The target is an HPt domain-containing protein from unclassified Gammaproteobacteria.

Target sequence: MINLNYLKTIFGDDQKEINEFLNLFVNSAQKSVQEIEQATQNKNVRLLKFQLHKLKGSAGNSGFVKLADVCQQAEDHIEQQDWTLIARDCLEIKNYILRLENEVAKKSIACS

Starting nanobody, numbered sequentially along its chain: EVQLLESGGGLVQPGGSLRLSCAASGRTFSTYNMGWFRQAPGKGREFVATISWDGSRTYYGDSVKGRFTISRDNSKNTAYLQMNSLRAEDTAVYYCAALRGSPLLFLILGEYDYWGQGTQVTVSS

All structures and outcomes described here are predictions from a structural model, plausible but untested by experiment.

## Mutant 1: positions 106 and 108

Two substitutions fall in the binder's CDR3 loop: Phe106 to Tyr and Ile108 to His. Phe106 rests on target Leu24, while Ile108 lies against target Phe11 and Phe21 and hydrogen-bonds through its backbone to Asn61.

With this pair, the binder is predicted to hold the target much more loosely, and the starting nanobody remains the working design. No reliable binding arrangement emerges. Both substitutions bring polar groups to a nonpolar surface, where shedding water is probably costly.

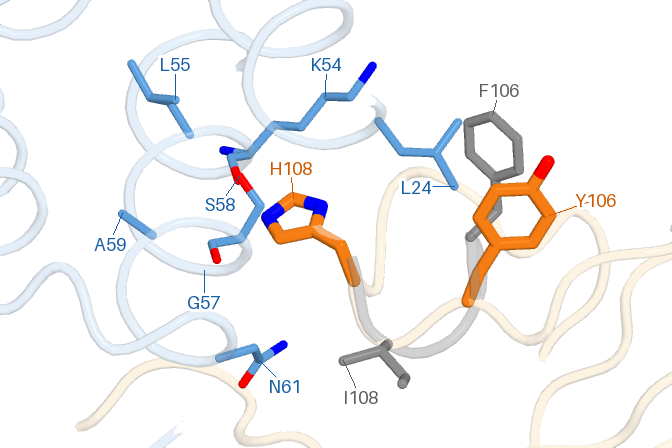
Phe106 to Tyr and Ile108 to His, laid onto the earlier pose near target Leu24, Ser58 and Asn61, with old side chains gray, new ones orange and target residues blue. Throughout, dashed lines are the polar contacts of just the one model drawn; a bond that most other predictions lack is treated as absent in the text.

## Mutant 2: positions 29, 59 and 109

This mutant combines Phe29 to Ser in CDR1, Tyr59 to Phe in CDR2 and Leu109 to Met in CDR3. Phe29 has no persistent target contact. Tyr59 meets target Ile10, Phe11 and Glu17, hydrogen-bonding to the last, and Leu109 sits against target Phe21, Leu24, Phe25 and Ser58.

Swapping in all three gives a stronger predicted binder, which becomes the working design. Ser29 makes no lasting contact either, and Phe59 keeps the packing without the hydrogen bond. Met109 retains the three hydrophobic partners, leaves Ser58 and forms a backbone hydrogen bond to Asn61, while binder Ile108 loses its own. Flexible methionine may fit this patch well, but its contribution cannot be separated from the others.

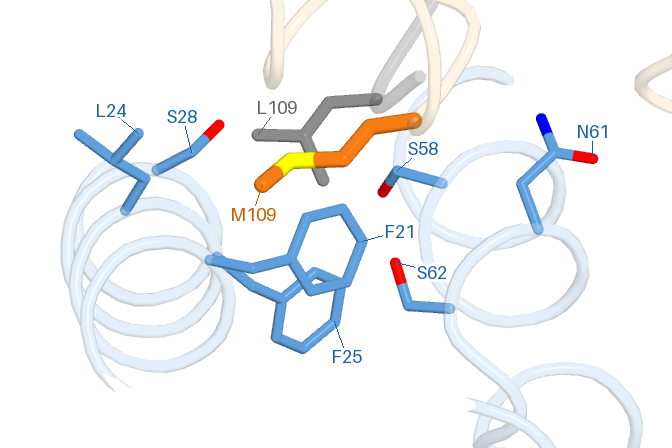
Leu109 to Met beside target Phe21, Leu24, Phe25 and Asn61.

## Mutant 3: positions 105, 106 and 108

The substitutions are Leu105 to Val, Phe106 to Leu and Ile108 to Trp. Leu105 spans target Phe11, Glu20, Phe21 and Leu24. Phe106 touches Leu24, and Ile108 now contacts Ile10, Phe11 and Phe21.

In the modelled complex, this mutant binds far less favorably than the working design and has no well-defined placement. All three residues stay hydrophobic, which suggests that shape matters too: two side chains shrink while another grows considerably.

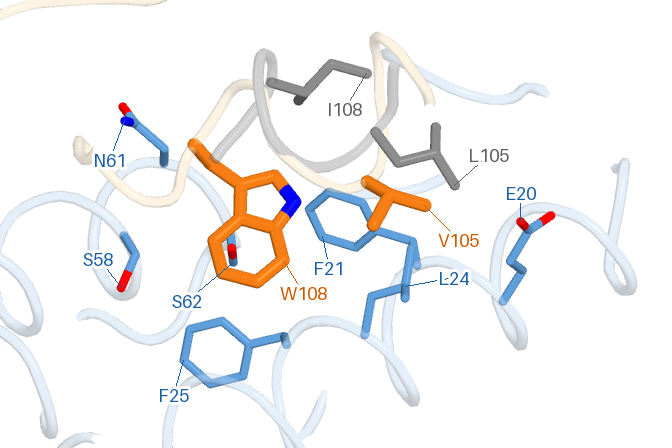
Leu105 to Val and Ile108 to Trp, laid onto the earlier pose near target Phe21, Leu24 and Asn61.

## Mutant 4: position 99

Leu99 to Asn alters a residue near the start of CDR3 that has no regular contact with the target.

Predicted binding suffers, and the substitution is dropped. Asn99 also stays clear of the target, yet the binder shifts. Its Leu105 leaves target Phe11, Glu20 and Phe21, while its Leu104 reaches Glu20 and its Leu107 takes up both phenylalanines. The effect appears indirect, perhaps because leucine helps support the loop.

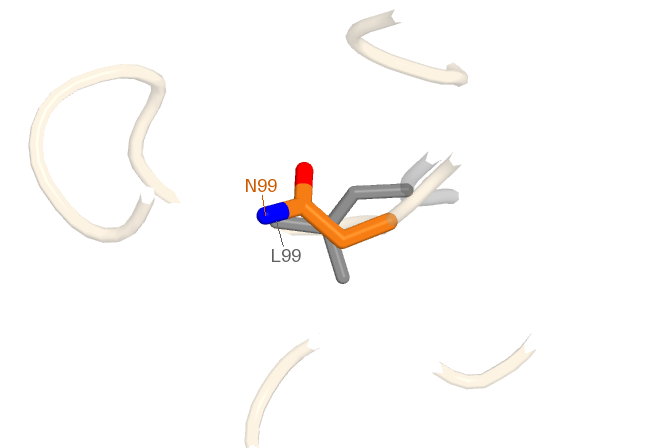
Leu99 to Asn, with no target residue close enough to be drawn.

## Mutant 5: positions 105, 106 and 110

Here the binder carries Leu105 to Phe, Phe106 to Leu and Gly110 to Ser. The first two original residues share target Leu24, with Leu105 also covering Phe11, Glu20 and Phe21. Gly110 only grazes target Asn61.

The result is a steep fall in predicted binding, and the working design stands. The model cannot place this mutant with confidence. Moving the aromatic ring one position along may spoil the fit, although serine could also restrict the backbone.

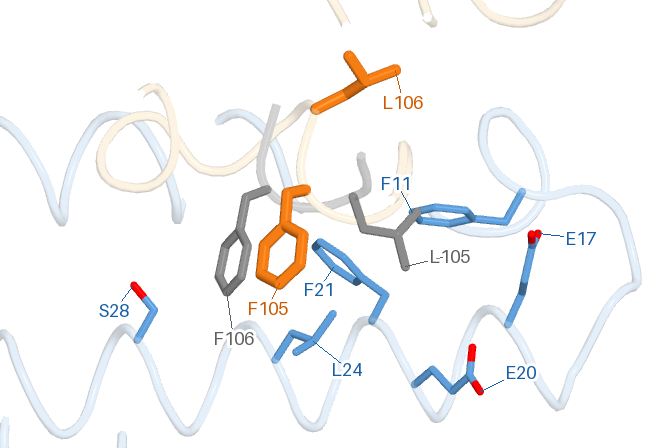
Leu105 to Phe and Phe106 to Leu near target Phe11, Phe21 and Leu24.

## Mutant 6: positions 59 and 105

Phe59 to Val accompanies Leu105 to Gly. Both original side chains touch target Phe11, with Phe59 extending to Ile10 and Glu17, and Leu105 to Glu20, Phe21 and Leu24.

This mutant is expected to bind much more loosely and is set aside. No dependable pose is found, plausibly because both substitutions remove nonpolar surface around target Phe11.

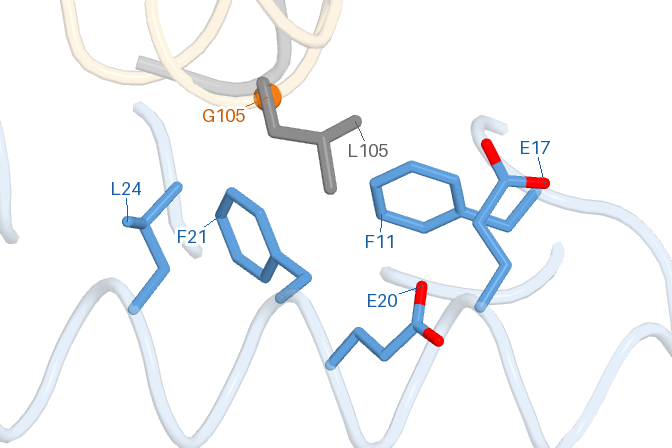
Leu105 to Gly near target Phe11, Glu20, Phe21 and Leu24.

## Mutant 7: positions 105, 106 and 111

Leu105 to Ile and Phe106 to Leu alter the residues facing target Leu24 and, for Leu105, Phe11, Glu20 and Phe21. They come with Glu111 to His, at a residue that hydrogen-bonds to target Ser28.

Introducing the three leaves a far weaker predicted binder, so none is kept. Ile105 retains leucine's partners and adds target Glu17, Leu106 still meets Leu24, and His111 merely brushes Ser28. The lost hydrogen bond may contribute, but such similar contacts do not readily explain so large a decline.

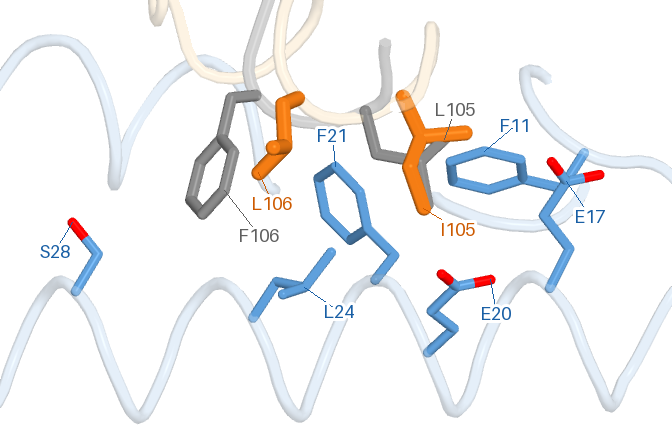
Leu105 to Ile and Phe106 to Leu beside target Phe11, Glu17, Phe21 and Leu24.

## Mutant 8: position 105

Leu105 to Pro is made alone, replacing the side chain that bridges target Phe11, Glu20, Phe21 and Leu24.

The modelled mutant binds far less favorably than the working design and lacks a credible pose. Here the loss belongs to one position. Proline has less reach than leucine and constrains the backbone, so it probably disturbs both packing and loop shape.

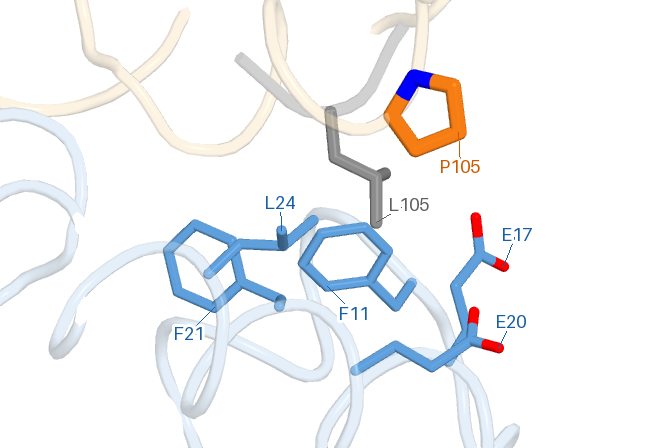
Leu105 to Pro near target Phe11, Glu20, Phe21 and Leu24.

## Mutant 9: positions 57, 109 and 111

The substitutions are Arg57 to Leu in CDR2, Met109 to Gly and Glu111 to Leu. Arg57 forms a salt bridge with target Glu17. Met109 lies on Phe21, Leu24 and Phe25 with its backbone bonded to Asn61, and Glu111 hydrogen-bonds to Ser28.

Computed binding suffers heavily, and the working design is retained. The mutant's placement is uncertain. Leucine can supply neither polar interaction and glycine offers no side chain for packing, so any of the three could be responsible.

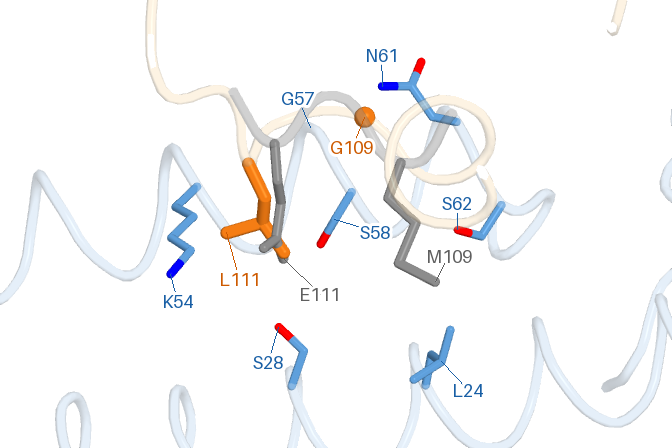
Met109 to Gly and Glu111 to Leu, laid onto the earlier pose near target Leu24, Ser28 and Asn61.

## Mutant 10: positions 59, 105 and 106

Phe59 to Val is joined by Leu105 to Arg and Phe106 to Gln. Together, the original residues cover target Ile10, Phe11, Glu17, Glu20, Phe21 and Leu24.

Predicted binding deteriorates sharply, and the mutant is discarded. It has no convincing pose. Although arginine could in principle pair with target Glu20, a charge and an amide probably suit the neighboring hydrophobic residues poorly.

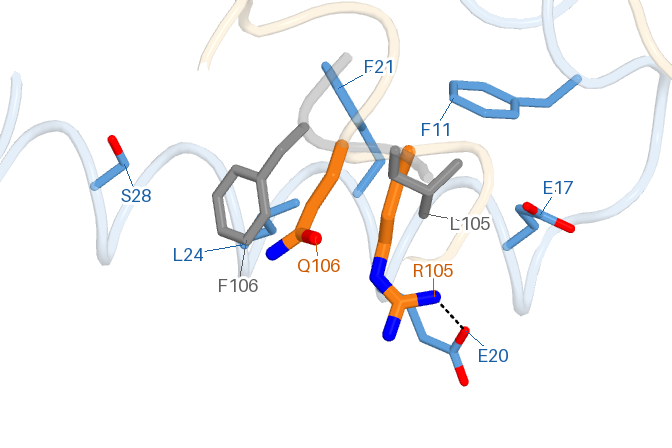
Leu105 to Arg and Phe106 to Gln near target Glu20, Phe21 and Leu24.

## Mutant 11: positions 105, 108 and 109

This mutant carries Leu105 to Trp, Ile108 to Met and Met109 to Trp. All three original side chains converge on target Phe21, with Leu105 and Ile108 sharing Phe11, and Leu105 and Met109 sharing Leu24.

The binder is predicted to grip much more loosely, so the working design is unchanged. No trustworthy complex emerges. Two rigid indole rings may be more than this closely shared surface can accommodate.

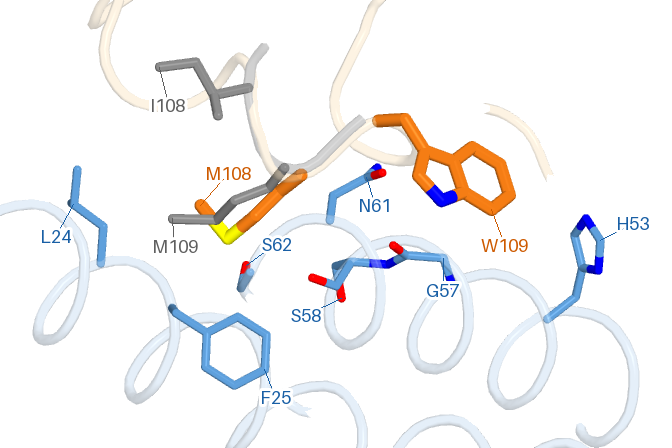
Ile108 to Met and Met109 to Trp, laid onto the earlier pose near target Leu24, Phe25 and Asn61.

## Mutant 12: position 109

Met109 to Gln changes the residue that rests on target Phe21, Leu24 and Phe25 and makes a backbone hydrogen bond to Asn61.

Swapping in glutamine gives a weaker predicted binder, and methionine stays. Gln109 only skims target Lys54, Gly57 and Asn61. As the binder shifts, its Arg57 and Ser102 form polar contacts with target Glu20 and its Leu104 reaches Phe11, but Leu105 loses Phe11, Glu20 and Phe21. Glutamine resembles methionine in length, so polarity is the likely cause.

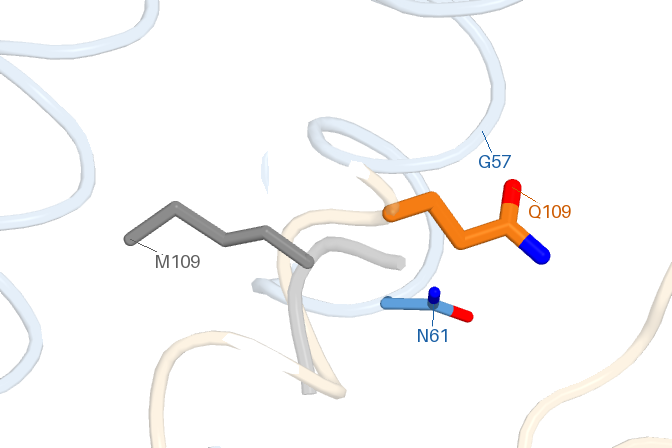
Met109 to Gln near target Gly57 and Asn61, with the earlier binder laid onto the new pose.

## Mutant 13: positions 59 and 106

Phe59 to Arg and Phe106 to Val replace two rings, the first against target Ile10, Phe11 and Glu17, the second against Leu24.

In the model, this mutant binds far less favorably than the working design and finds no clear orientation. Any attraction between arginine and target Glu17 seems insufficient to offset the loss of aromatic packing.

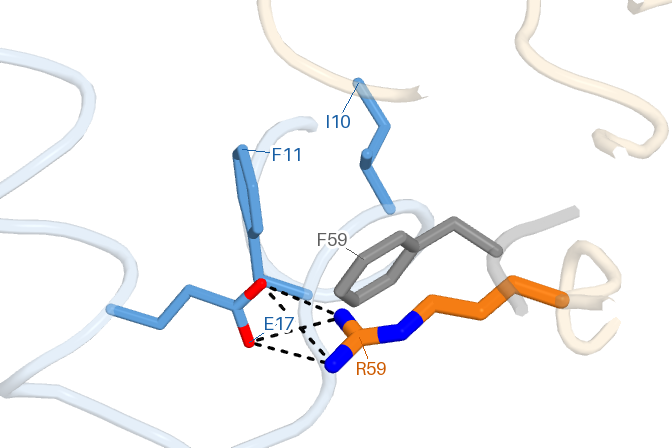
Phe59 to Arg near target Ile10, Phe11 and Glu17.

## Mutant 14: positions 59 and 113

Phe59 to Tyr restores the starting residue where phenylalanine meets target Ile10, Phe11 and Glu17. It comes with Asp113 to Glu, at a CDR3 position without lasting target contact.

Predicted binding improves greatly, and this becomes the working design. Tyr59 packs against Phe11 and Glu17 and regains the hydrogen bond to Glu17, while Glu113 makes no persistent contact. The binder also repositions: framework residues Arg45 and Phe47 form backbone hydrogen bonds to target Asn61, Leu104 takes up Phe11, and Leu105 keeps only Leu24.

The hydroxyl may help anchor this arrangement. However, Tyr59 was present at the start, and its removal accompanied a gain in mutant 2, so Glu113 or the combination with earlier substitutions may matter as well.

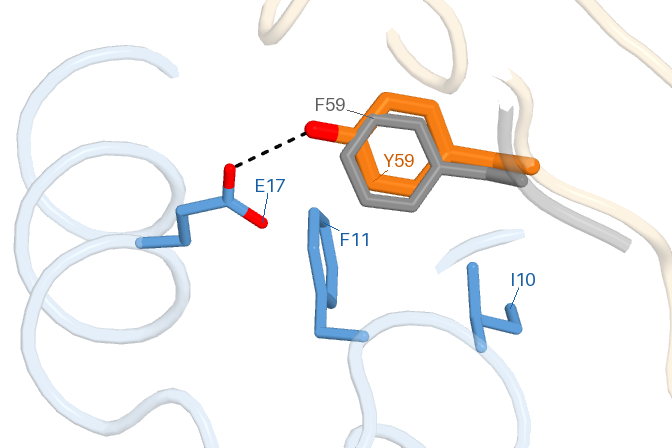
Phe59 to Tyr beside target Ile10, Phe11 and Glu17.

## Mutant 15: positions 105 and 110

Leu105 to Pro is now paired with Gly110 to Glu. In the current pose, Leu105 contacts only target Leu24, and Gly110 lightly touches Lys54 and Ser58.

Computed binding falls steeply, and neither substitution is kept. No reliable pose is obtained. Proline may distort the loop, as suspected in mutant 8, and glutamate may be too large at 110 despite the nearby lysine.

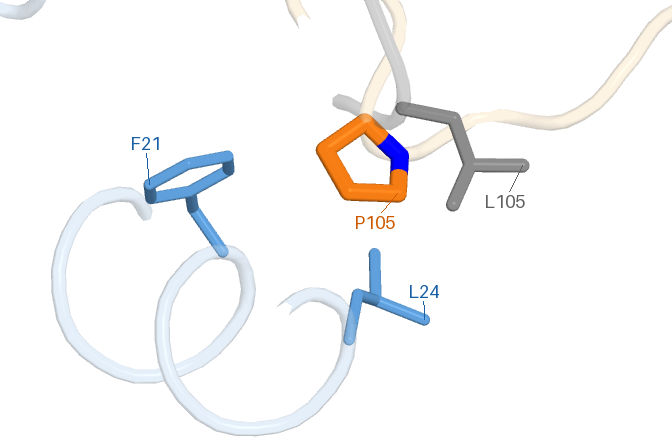
Leu105 to Pro, laid onto the earlier pose near target Phe21 and Leu24.

## Mutant 16: position 110

Gly110 to Ala adds a methyl group where the binder just grazes target Lys54 and Ser58.

With alanine, the binder is predicted to hold the target more tightly, and the substitution is carried forward. Ala110 packs against Lys54 and hydrogen-bonds through its backbone to Ser58. Binder Glu111 gains packing and a hydrogen bond with target Ser28, although Arg57 loses its salt bridge to Glu17 and Met109 its packing on Ser58. The methyl group probably fills a small gap and steadies the loop.

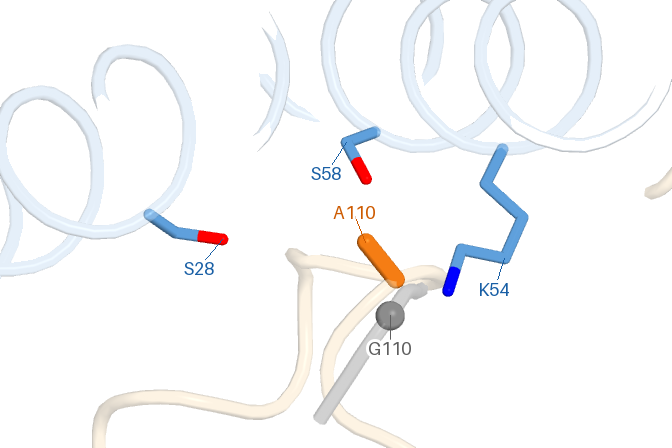
Gly110 to Ala beside target Ser28, Lys54 and Ser58.

## What the target favors

Mutant 16 is the best design overall, with a confidently modelled interface and far better predicted binding than the start. It retains Phe29 to Ser, Leu109 to Met, Gly110 to Ala and Asp113 to Glu.

Final sequence: EVQLLESGGGLVQPGGSLRLSCAASGRTSSTYNMGWFRQAPGKGREFVATISWDGSRTYYGDSVKGRFTISRDNSKNTAYLQMNSLRAEDTAVYYCAALRGSPLLFLIMAEYEYWGQGTQVTVSS

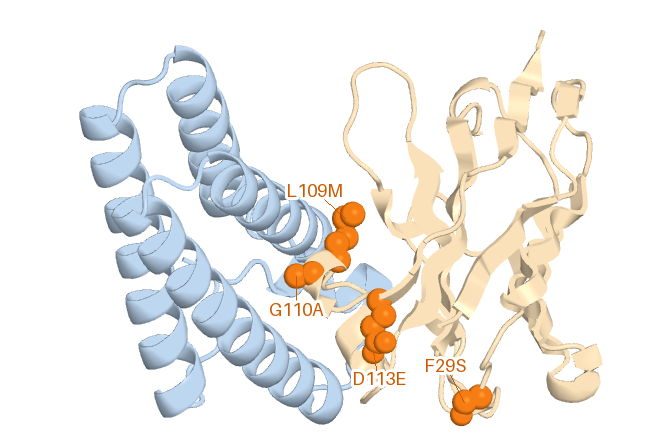
The final complex, with the target pale blue, the binder pale orange and side chains that differ from the start shown as orange spheres.

The predictions favor a hydrophobic CDR3 laid across the target's helices. In the final pose, binder Leu104, Phe106 and Leu107 surround target Phe11, Leu105 rests on Leu24, and Ile108 covers Phe21, Leu24, Phe25 and Ser28. Met109 now lies against Gly57, and the small Ala110 against Lys54.

Around this core, the model favors hydrogen bonds. An aromatic ring with a hydroxyl at binder position 59 serves both target Phe11 and Glu17, and the carboxylate of Glu111 meets Ser28. Backbone hydrogen bonds link binder Met109 and Ala110 to target Ser58, Arg45 and Phe47 to Asn61, and Lys65 to Thr9, on which binder Asp62 also packs.

The clearest things to avoid, each predicted to weaken binding on its own in the earlier pose, are proline at 105, glutamine at 109 and asparagine at the noncontacting position 99. Every mutant that alters Leu105, Phe106 or Ile108 fares far worse, although nearly all carry several substitutions. The predictions therefore favor preserving the size, shape and nonpolar character of these residues, with only modest additions, such as a methyl group, at the loop's edge.